# Shaping a nanobody against a BrnT family toxin

Target, a bacterial BrnT family toxin: MKIECNPAKDKINQKKHGISLAAAAGMDWSRATIIQDERYDYGEDRYWVVDYIDNGKRLYILACTMQGQIIRAISLRKANKREVKRYGKQD

Starting nanobody (VHH): QVQLVESGGGSVQAGGSLRLSCAASGSLSKNYAVGWFRQAPGKEREGVAALLVKSRFTYYADSVKGRFTVSLDNAKNTVYLQMNSLKPEDTALYYCAAQDISRFRLFDPDQYAYWGQGTQVTVSA

Computed backbone of the complex, before any changes:
Amino acid sequence: MKIECNPAKDKINQKKHGISLAAAAGMDWSRATIIQDERYDYGEDRYWVVDYIDNGKRLYILACTMQGQIIRAISLRKANKREVKRYGKQD
Amino acid sequence: QVQLVESGGGSVQAGGSLRLSCAASGSLSKNYAVGWFRQAPGKEREGVAALLVKSRFTYYADSVKGRFTVSLDNAKNTVYLQMNSLKPEDTALYYCAAQDISRFRLFDPDQYAYWGQGTQVTVSA
Repeated sequence: MKIECNPAKDKINQKKHGISLAAAAGMDWSRATIIQDERYDYGEDRYWVVDYIDNGKRLYILACTMQGQIIRAISLRKANKREVKRYGKQD
Repeated sequence: QVQLVESGGGSVQAGGSLRLSCAASGSLSKNYAVGWFRQAPGKEREGVAALLVKSRFTYYADSVKGRFTVSLDNAKNTVYLQMNSLKPEDTALYYCAAQDISRFRLFDPDQYAYWGQGTQVTVSA
């Protein structure tokens, strides 16, 4: 599995959200929540991936596409309070 | 509704290869995930590999990465798990599972609605 990102989108994400799209590699993809975005015909498969990064305490939301073994990151941000309640660890 | 039947299990010496098949009796829709899970005696069932049918996205557990490959033959409605460089630690009952995806976790067995009966893989030293 390889995570790719557009350099221009990565600059926007760092400016907007204070984190590089490359940080998505720190998610535990075996346990992450994956949500398929079916609301539009994007011409590609769009997903949200919700998980912690590097076993940290902060939950993040990744918007991406998935094809074969490639994940193309579109945006990455901290989860808001409502999203933490919905998707956070519930062990 | 989907019914799943695994086949291709058996005994092999370490370093060997096996190919497991997961035949679906209903059509796997574009919105399905197919997962391979395994359970060794005395251990919890664990995710091995997963495939999203529409995107052909694949994901592997670290313990099998580079040795196992999951693939889909749409014409045969069958998902395969090619297992190479097998180790004694790969000995387990292997299951295929399927889930209609809208929200799920790839390696969480509780997320999968449809399960096969399992096929035994035994790898001797």

The nanobody meets the toxin with two loops. CDR3 runs along the target strand from Thr33 to Gln36, forming backbone hydrogen bonds. CDR2 covers a largely hydrophobic patch of target Met1, Trp29, Tyr47, Met66 and Ile71, bordered by Asp45 and the loop at Gly68.

Residues are numbered sequentially along each chain, not by an antibody scheme, and all mutations are in the binder. Every structure and outcome here is a computed prediction rather than a measurement.

## The strand edge and the hydrophobic patch

Problem: Binder Leu52 touches target Tyr47, Ser102 pairs with the backbone of target Gln36, and Arg103 rests on target Ile35. What does L52F+S102K+R103E do?

Solution: It is predicted to strengthen binding and becomes the current lead. Phe52 adds target Ile34 and Met66, Lys102 keeps the backbone bond, and Glu103 gains target Tyr87 and a salt bridge to Arg86. Fuller packing and complementary charge probably help, though their shares cannot be separated.

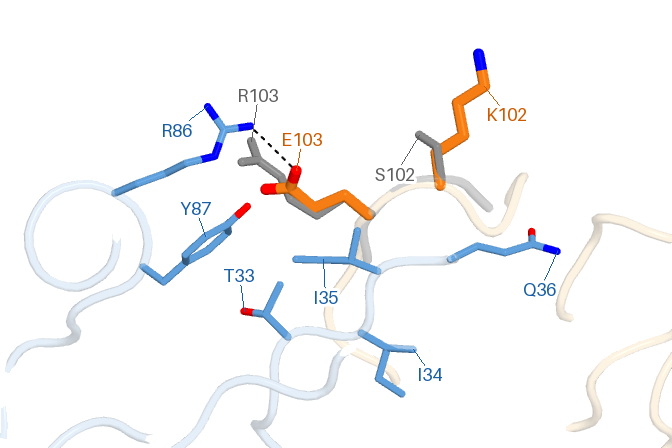
R103E and S102K near target Ile35, Gln36, Arg86 and Tyr87, with old side chains gray, new ones orange and target residues blue. The close-ups each come from a single predicted structure, whose polar contacts are dashed; the text follows the consensus of the predictions, so the two can differ.

Problem: Binder Phe57 lies against target Met1, Met66 and Ile71, and Leu106 against target Ile34. How does F57P+L106V fare?

Solution: Predicted binding is greatly reduced, and the design cannot be placed reliably on the target. Proline removes the aromatic ring and constrains the backbone, which may disrupt CDR2; the shorter valine could also contribute.

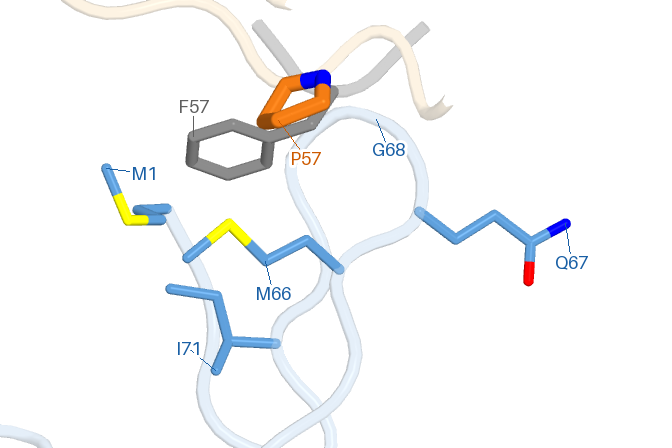
F57P with target Met1, Met66, Gly68 and Ile71.

Problem: Binder Tyr59 contacts target Met1, Trp29 and Ser30, while Arg105 contacts target Arg31 and Thr33. What follows from Y59F+R105A?

Solution: This design is expected to be a much weaker binder. Phe59 trades target Trp29 and Ser30 for Ile34 and Met66, and Ala105 only grazes the surface. CDR2 loses its backbone bonds to target Gly68 and engages Gln69, suggesting a shifted loop.

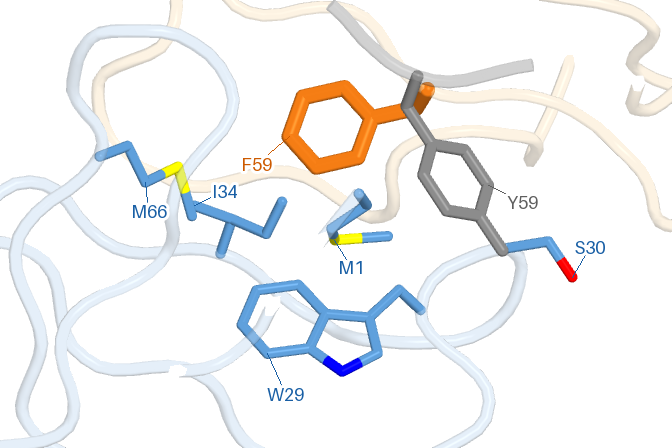
Y59F among target Met1, Trp29, Ser30, Ile34 and Met66.

Problem: Binder Ile101 touches target Tyr47, Lys102 bonds to target Gln36, and Glu103 pairs with target Arg86. What is the effect of I101V+K102G+E103R?

Solution: The predicted effect is negative. Packing partners and the backbone bond persist, but the salt bridge disappears. A positive side chain near target Arg86 is a likely cost, and glycine may also loosen the loop.

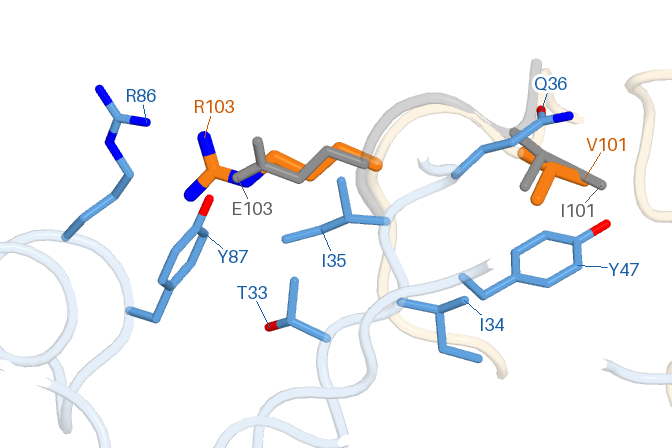
E103R and I101V with target Ile35, Tyr47, Arg86 and Tyr87.

## CDR2 and the neighboring CDR3 contacts

Problem: Binder Tyr32 has no steady target contact, and Ser55 shares a backbone hydrogen bond with target Gly68. What happens with Y32L+S55E?

Solution: Predicted binding is improved, making this the current lead. Glu55 hydrogen-bonds to target Tyr47 and lies against it and Met66, while CDR2 exchanges its bonds to target Gly68 for bonds to Gln69. These gains may outweigh the nearby like charge of target Asp45. Leu32 makes no steady contact here, but could act indirectly.

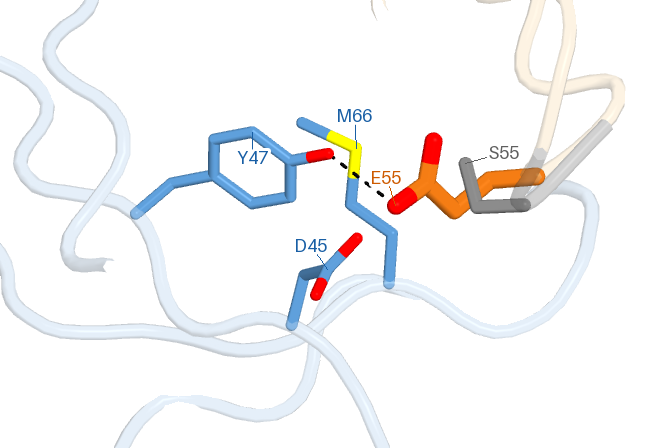
S55E beside target Asp45, Tyr47 and Met66.

Problem: Binder Tyr59 touches target Met1, Trp29 and Ser30 and bonds to the Trp29 backbone; Arg105 touches target Thr33. How does Y59R+R105K compare?

Solution: It is predicted to weaken binding. Lys105 retains its contact, but Arg59 loses the hydrogen bond and target Ser30, and binder Phe57 leaves target Gln69. Position 59 seems the likelier cause.

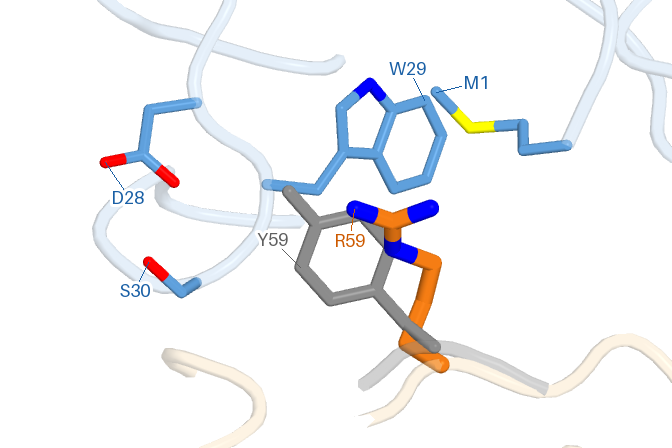
Y59R near target Met1, Asp28, Trp29 and Ser30.

Problem: Binder Phe57 sits among target Met1, Trp29, Met66, Gln69 and Ile71, with Arg105 on target Thr33 and Phe107 on target Ser30. What does F57H+R105D+F107L do?

Solution: The combination is predicted to be severely damaging, and no dependable pose emerges. Polar histidine may suit the hydrophobic patch poorly, although any of the three mutations could be responsible.

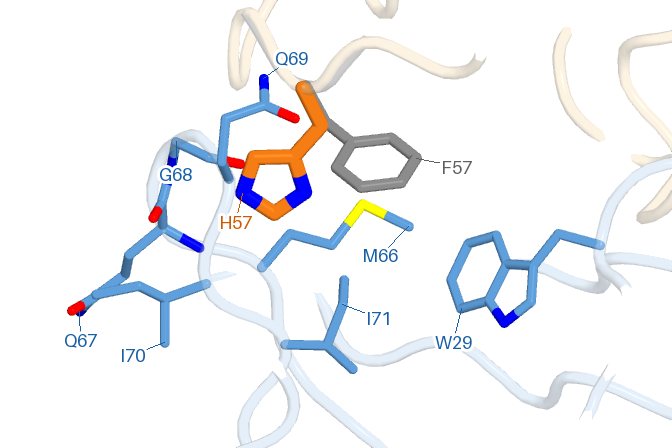
F57H laid onto the earlier design's pose, with target Trp29, Met66, Gln69 and Ile71.

Problem: Binder Glu55 hydrogen-bonds to target Tyr47, and Phe104 meets target Ile34 through packing and a backbone bond. What comes of E55L+F104Y?

Solution: The predicted effect is strongly negative. Leu55 keeps the packing and regains the backbone bond to target Gly68, but cannot hydrogen-bond to Tyr47. Other CDR2 contacts with target Tyr47 and Gln69 also lapse. Since Tyr104 preserves its contacts, the loss plausibly centers on position 55.

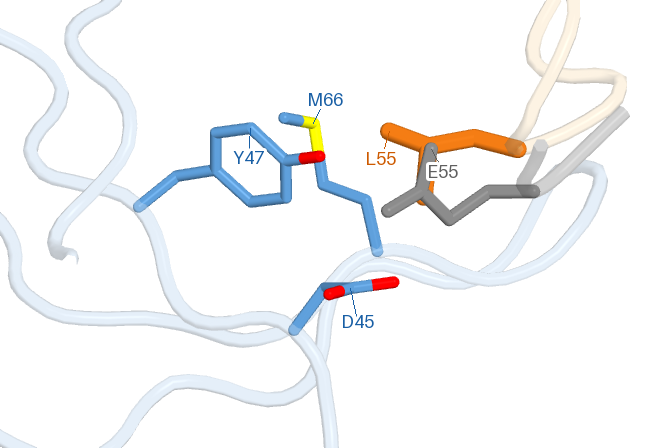
E55L with target Asp45, Tyr47 and Met66.

Problem: Binder Asn31 has no steady partner, while Phe104 lies on target Ile34. How does N31D+F104W fare?

Solution: Predicted binding is reduced. Trp104 holds the same contacts and Asp31 gains none, so neither site explains the result directly. Elsewhere, binder Leu106 gains target Trp29, but CDR2 loses some interactions with target Trp29, Tyr47 and Gln69.

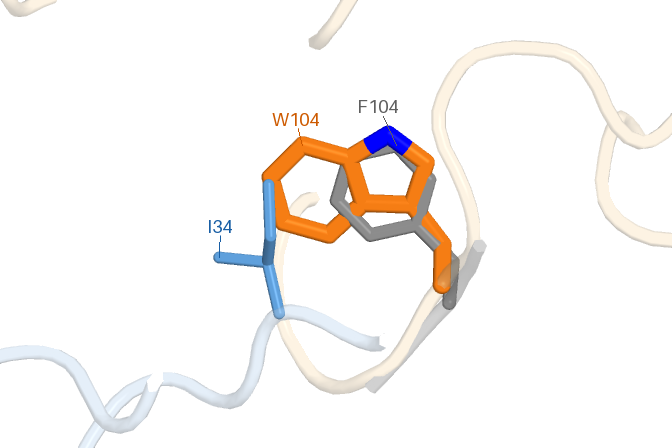
F104W against target Ile34.

Problem: Binder Phe57 spans the hydrophobic patch, and Leu106 touches target Ile34. What is the result of F57I+L106M?

Solution: A far weaker binder is expected. Ile57 reaches only target Met66 and Gly68, Met106 moves to target Trp29, and binder Tyr59 loses its hydrogen bond. A compact, branched side chain probably cannot cover what the ring does.

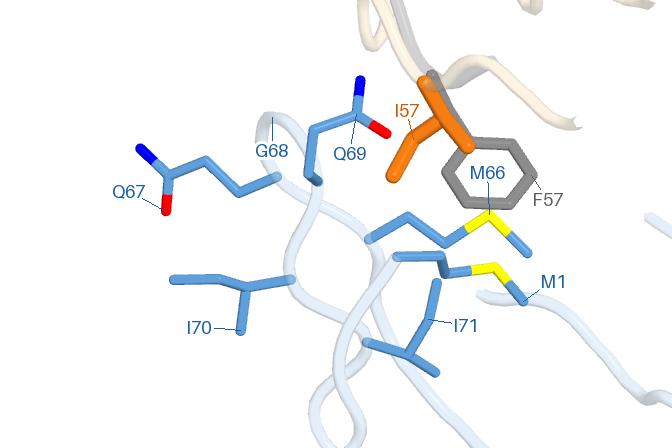
F57I near target Met1, Met66, Gly68 and Ile71.

Problem: Binder Tyr59 bonds to the backbone of target Trp29, and Glu103 engages target Ile35, Arg86 and Tyr87. What does Y59Q+E103L change?

Solution: It is predicted to weaken binding sharply. Gln59 retains only packing against target Trp29, while Leu103 touches target Thr33 and Ile35 without a salt bridge. This fits a preference for an acid at 103, though both mutations shed contacts.

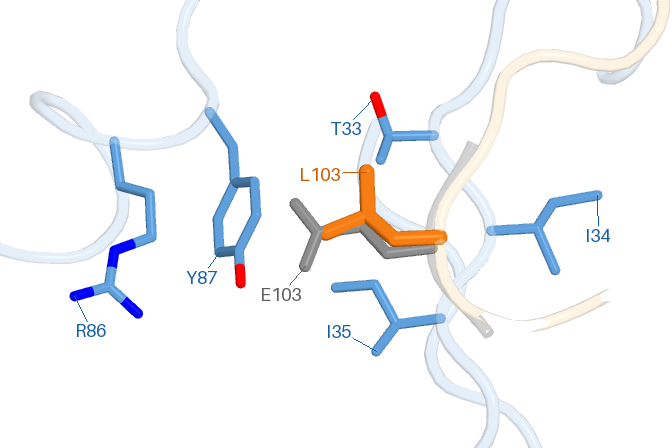
E103L with target Thr33, Ile35, Arg86 and Tyr87.

Problem: Binder Tyr59 and Phe107 both touch target Ser30, and Phe104 covers target Ile34. What happens with Y59F+F104E+F107L?

Solution: Predicted binding is much reduced, with no trustworthy pose to inspect. Putting a charge beside hydrophobic target Ile34 is one plausible cost among the three changes.

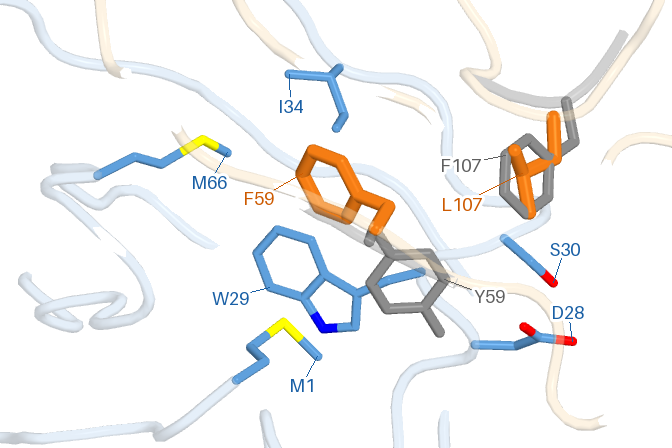
Y59F and F107L with target Met1, Trp29, Ser30 and Ile34.

Problem: Binder Phe57 covers the patch around target Met66, and Arg105 touches target Thr33. How does F57I+R105Q compare?

Solution: The pair is predicted to be highly damaging. Ile57 contacts target Met66, Gly68 and Gln69 but misses Met1, Trp29 and Ile71, and binder Gln105 makes only glancing contact. Two designs sharing F57I now point toward the missing ring, though neither isolates it.

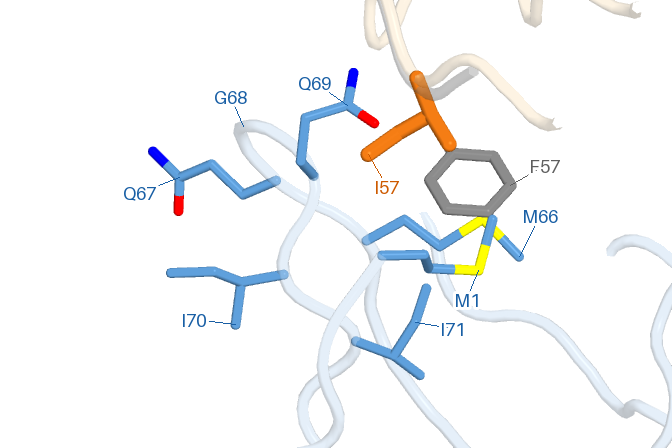
F57I beside target Met1, Met66, Gln69 and Ile71.

## The rim and the loops around the patch

Problem: Binder Lys54 forms a salt bridge with target Asp45, and Thr58 hydrogen-bonds to target Gln69. What does K54H+T58N do?

Solution: Predicted binding is essentially unchanged, and the current lead stays. His54 scarcely reaches target Asp45, while Asn58 has a backbone hydrogen bond with target Gln69. The salt bridge may be dispensable, or offset by gains such as a bond from binder Glu103 to target Tyr87.

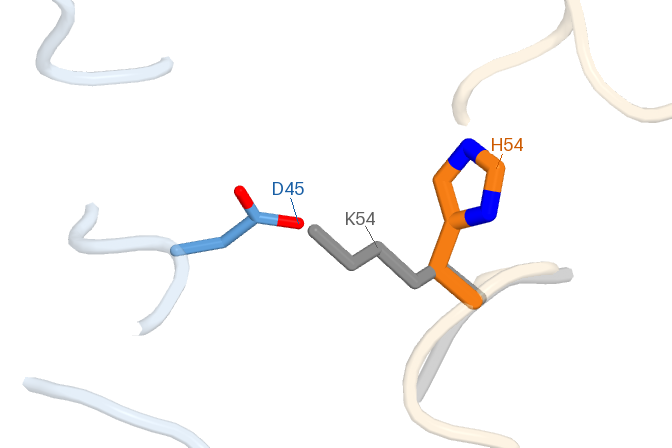
K54H next to target Asp45.

Problem: Binder Gln99 and Asp100 in CDR3 have no steady target contacts. What follows from Q99L+D100R?

Solution: The pair is predicted to be advantageous and is carried forward as the current lead. Neither new residue touches the target steadily, and binder Arg56 and Ile101 lose their links to target Gln69 and Tyr47, respectively. Contacts do not explain the gain; loop shape or overall charge might.

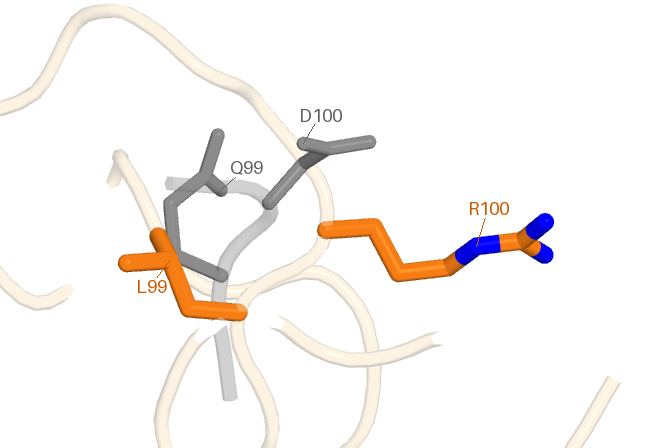
Q99L and D100R, with no target residue close enough to draw.

Problem: Binder Phe57 occupies the hydrophobic patch, while Lys102 and Phe104 pair with target Gln36 and Ile34. How does F57L+K102R+F104D fare?

Solution: It is expected to be a much weaker binder, and its position on the target is uncertain. Removing aromatic rings from both loops, one in favor of a charge, probably costs too much hydrophobic packing.

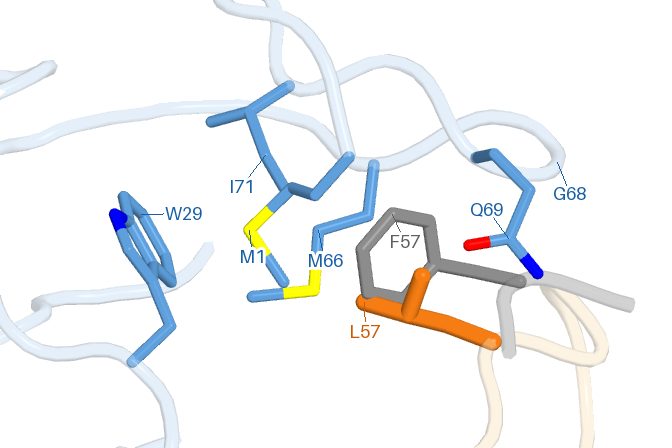
F57L among target Met1, Trp29, Met66 and Ile71.

Problem: Binder Gln111 and Ala113 lie late in CDR3 without lasting target contacts. What is the effect of Q111D+A113Q?

Solution: The mutations are predicted to be tolerated, with no clear gain, and are not kept. Binder Tyr59 picks up target Met1, but neither new side chain engages the toxin, which likely explains the neutral result.

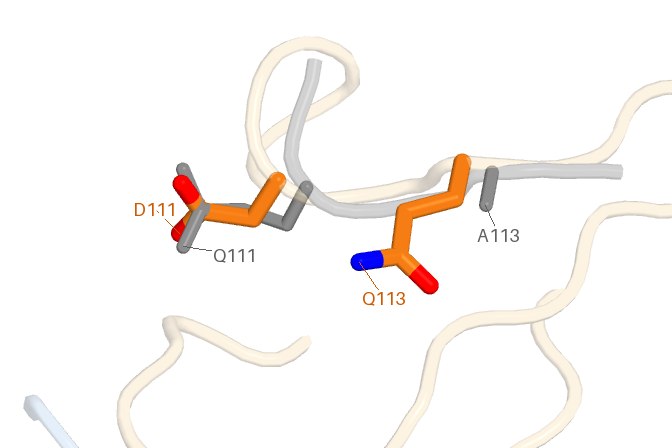
Q111D and A113Q, with no target residue near enough to show.

Problem: Binder Tyr59 hydrogen-bonds to target Asp28 and Trp29 and touches Ser30, while binder Arg105 skims target Arg31 to Thr33. What does Y59T+R105K do?

Solution: Predicted binding is about the same, so the current lead stands. Thr59 keeps only packing against target Trp29, Lys105 remains peripheral, and binder Glu55 gains a backbone bond to target Gly68. Tyrosine's hydrogen bonds thus appear nonessential here. This also points to arginine as the trouble in Y59R+R105K, although that design builds on a different lead.

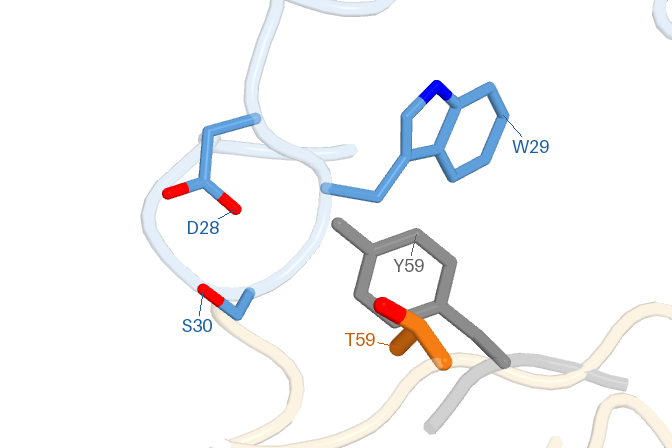
Y59T near target Asp28, Trp29 and Ser30.

## The whole interface

The best design combines L52F+S102K+R103E, Y32L+S55E and Q99L+D100R. It is expected to be a far stronger binder than the start, and its interface is modelled with confidence. In that complex, binder Leu32 also rests against target Tyr47.

Best design: QVQLVESGGGSVQAGGSLRLSCAASGSLSKNLAVGWFRQAPGKEREGVAALFVKERFTYYADSVKGRFTVSLDNAKNTVYLQMNSLKPEDTALYYCAALRIKEFRLFDPDQYAYWGQGTQVTVSA

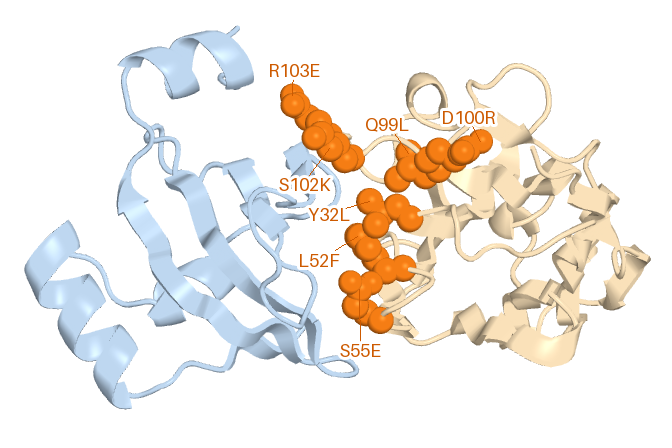
The final complex, with the target pale blue, the binder pale orange and side chains that differ from the start as orange spheres.

In CDR2, the predictions favor phenylalanine at binder positions 52 and 57, covering the patch around target Trp29 and Met66, and glutamate at 55 to hydrogen-bond with target Tyr47. In CDR3, they favor backbone pairing from 102 and 104 to target Gln36 and Ile34, phenylalanine at 104, and an acid at 103 facing target Arg86. Binder Leu99 and Arg100 are favored together, for reasons the contacts do not reveal.

Binder positions 54, 58, 111 and 113 accept the substitutions tried, and threonine at 59 is tolerated alongside lysine at 105. Designs with phenylalanine, arginine or glutamine at 59 all lose predicted binding, as do all that replace Phe57, Phe104, Leu106 or Phe107. Because mutations always come in groups, these preferences are inferences. The most consistent warnings are against losing the ring at 57, putting an acid at 104 and giving up the acid at 103.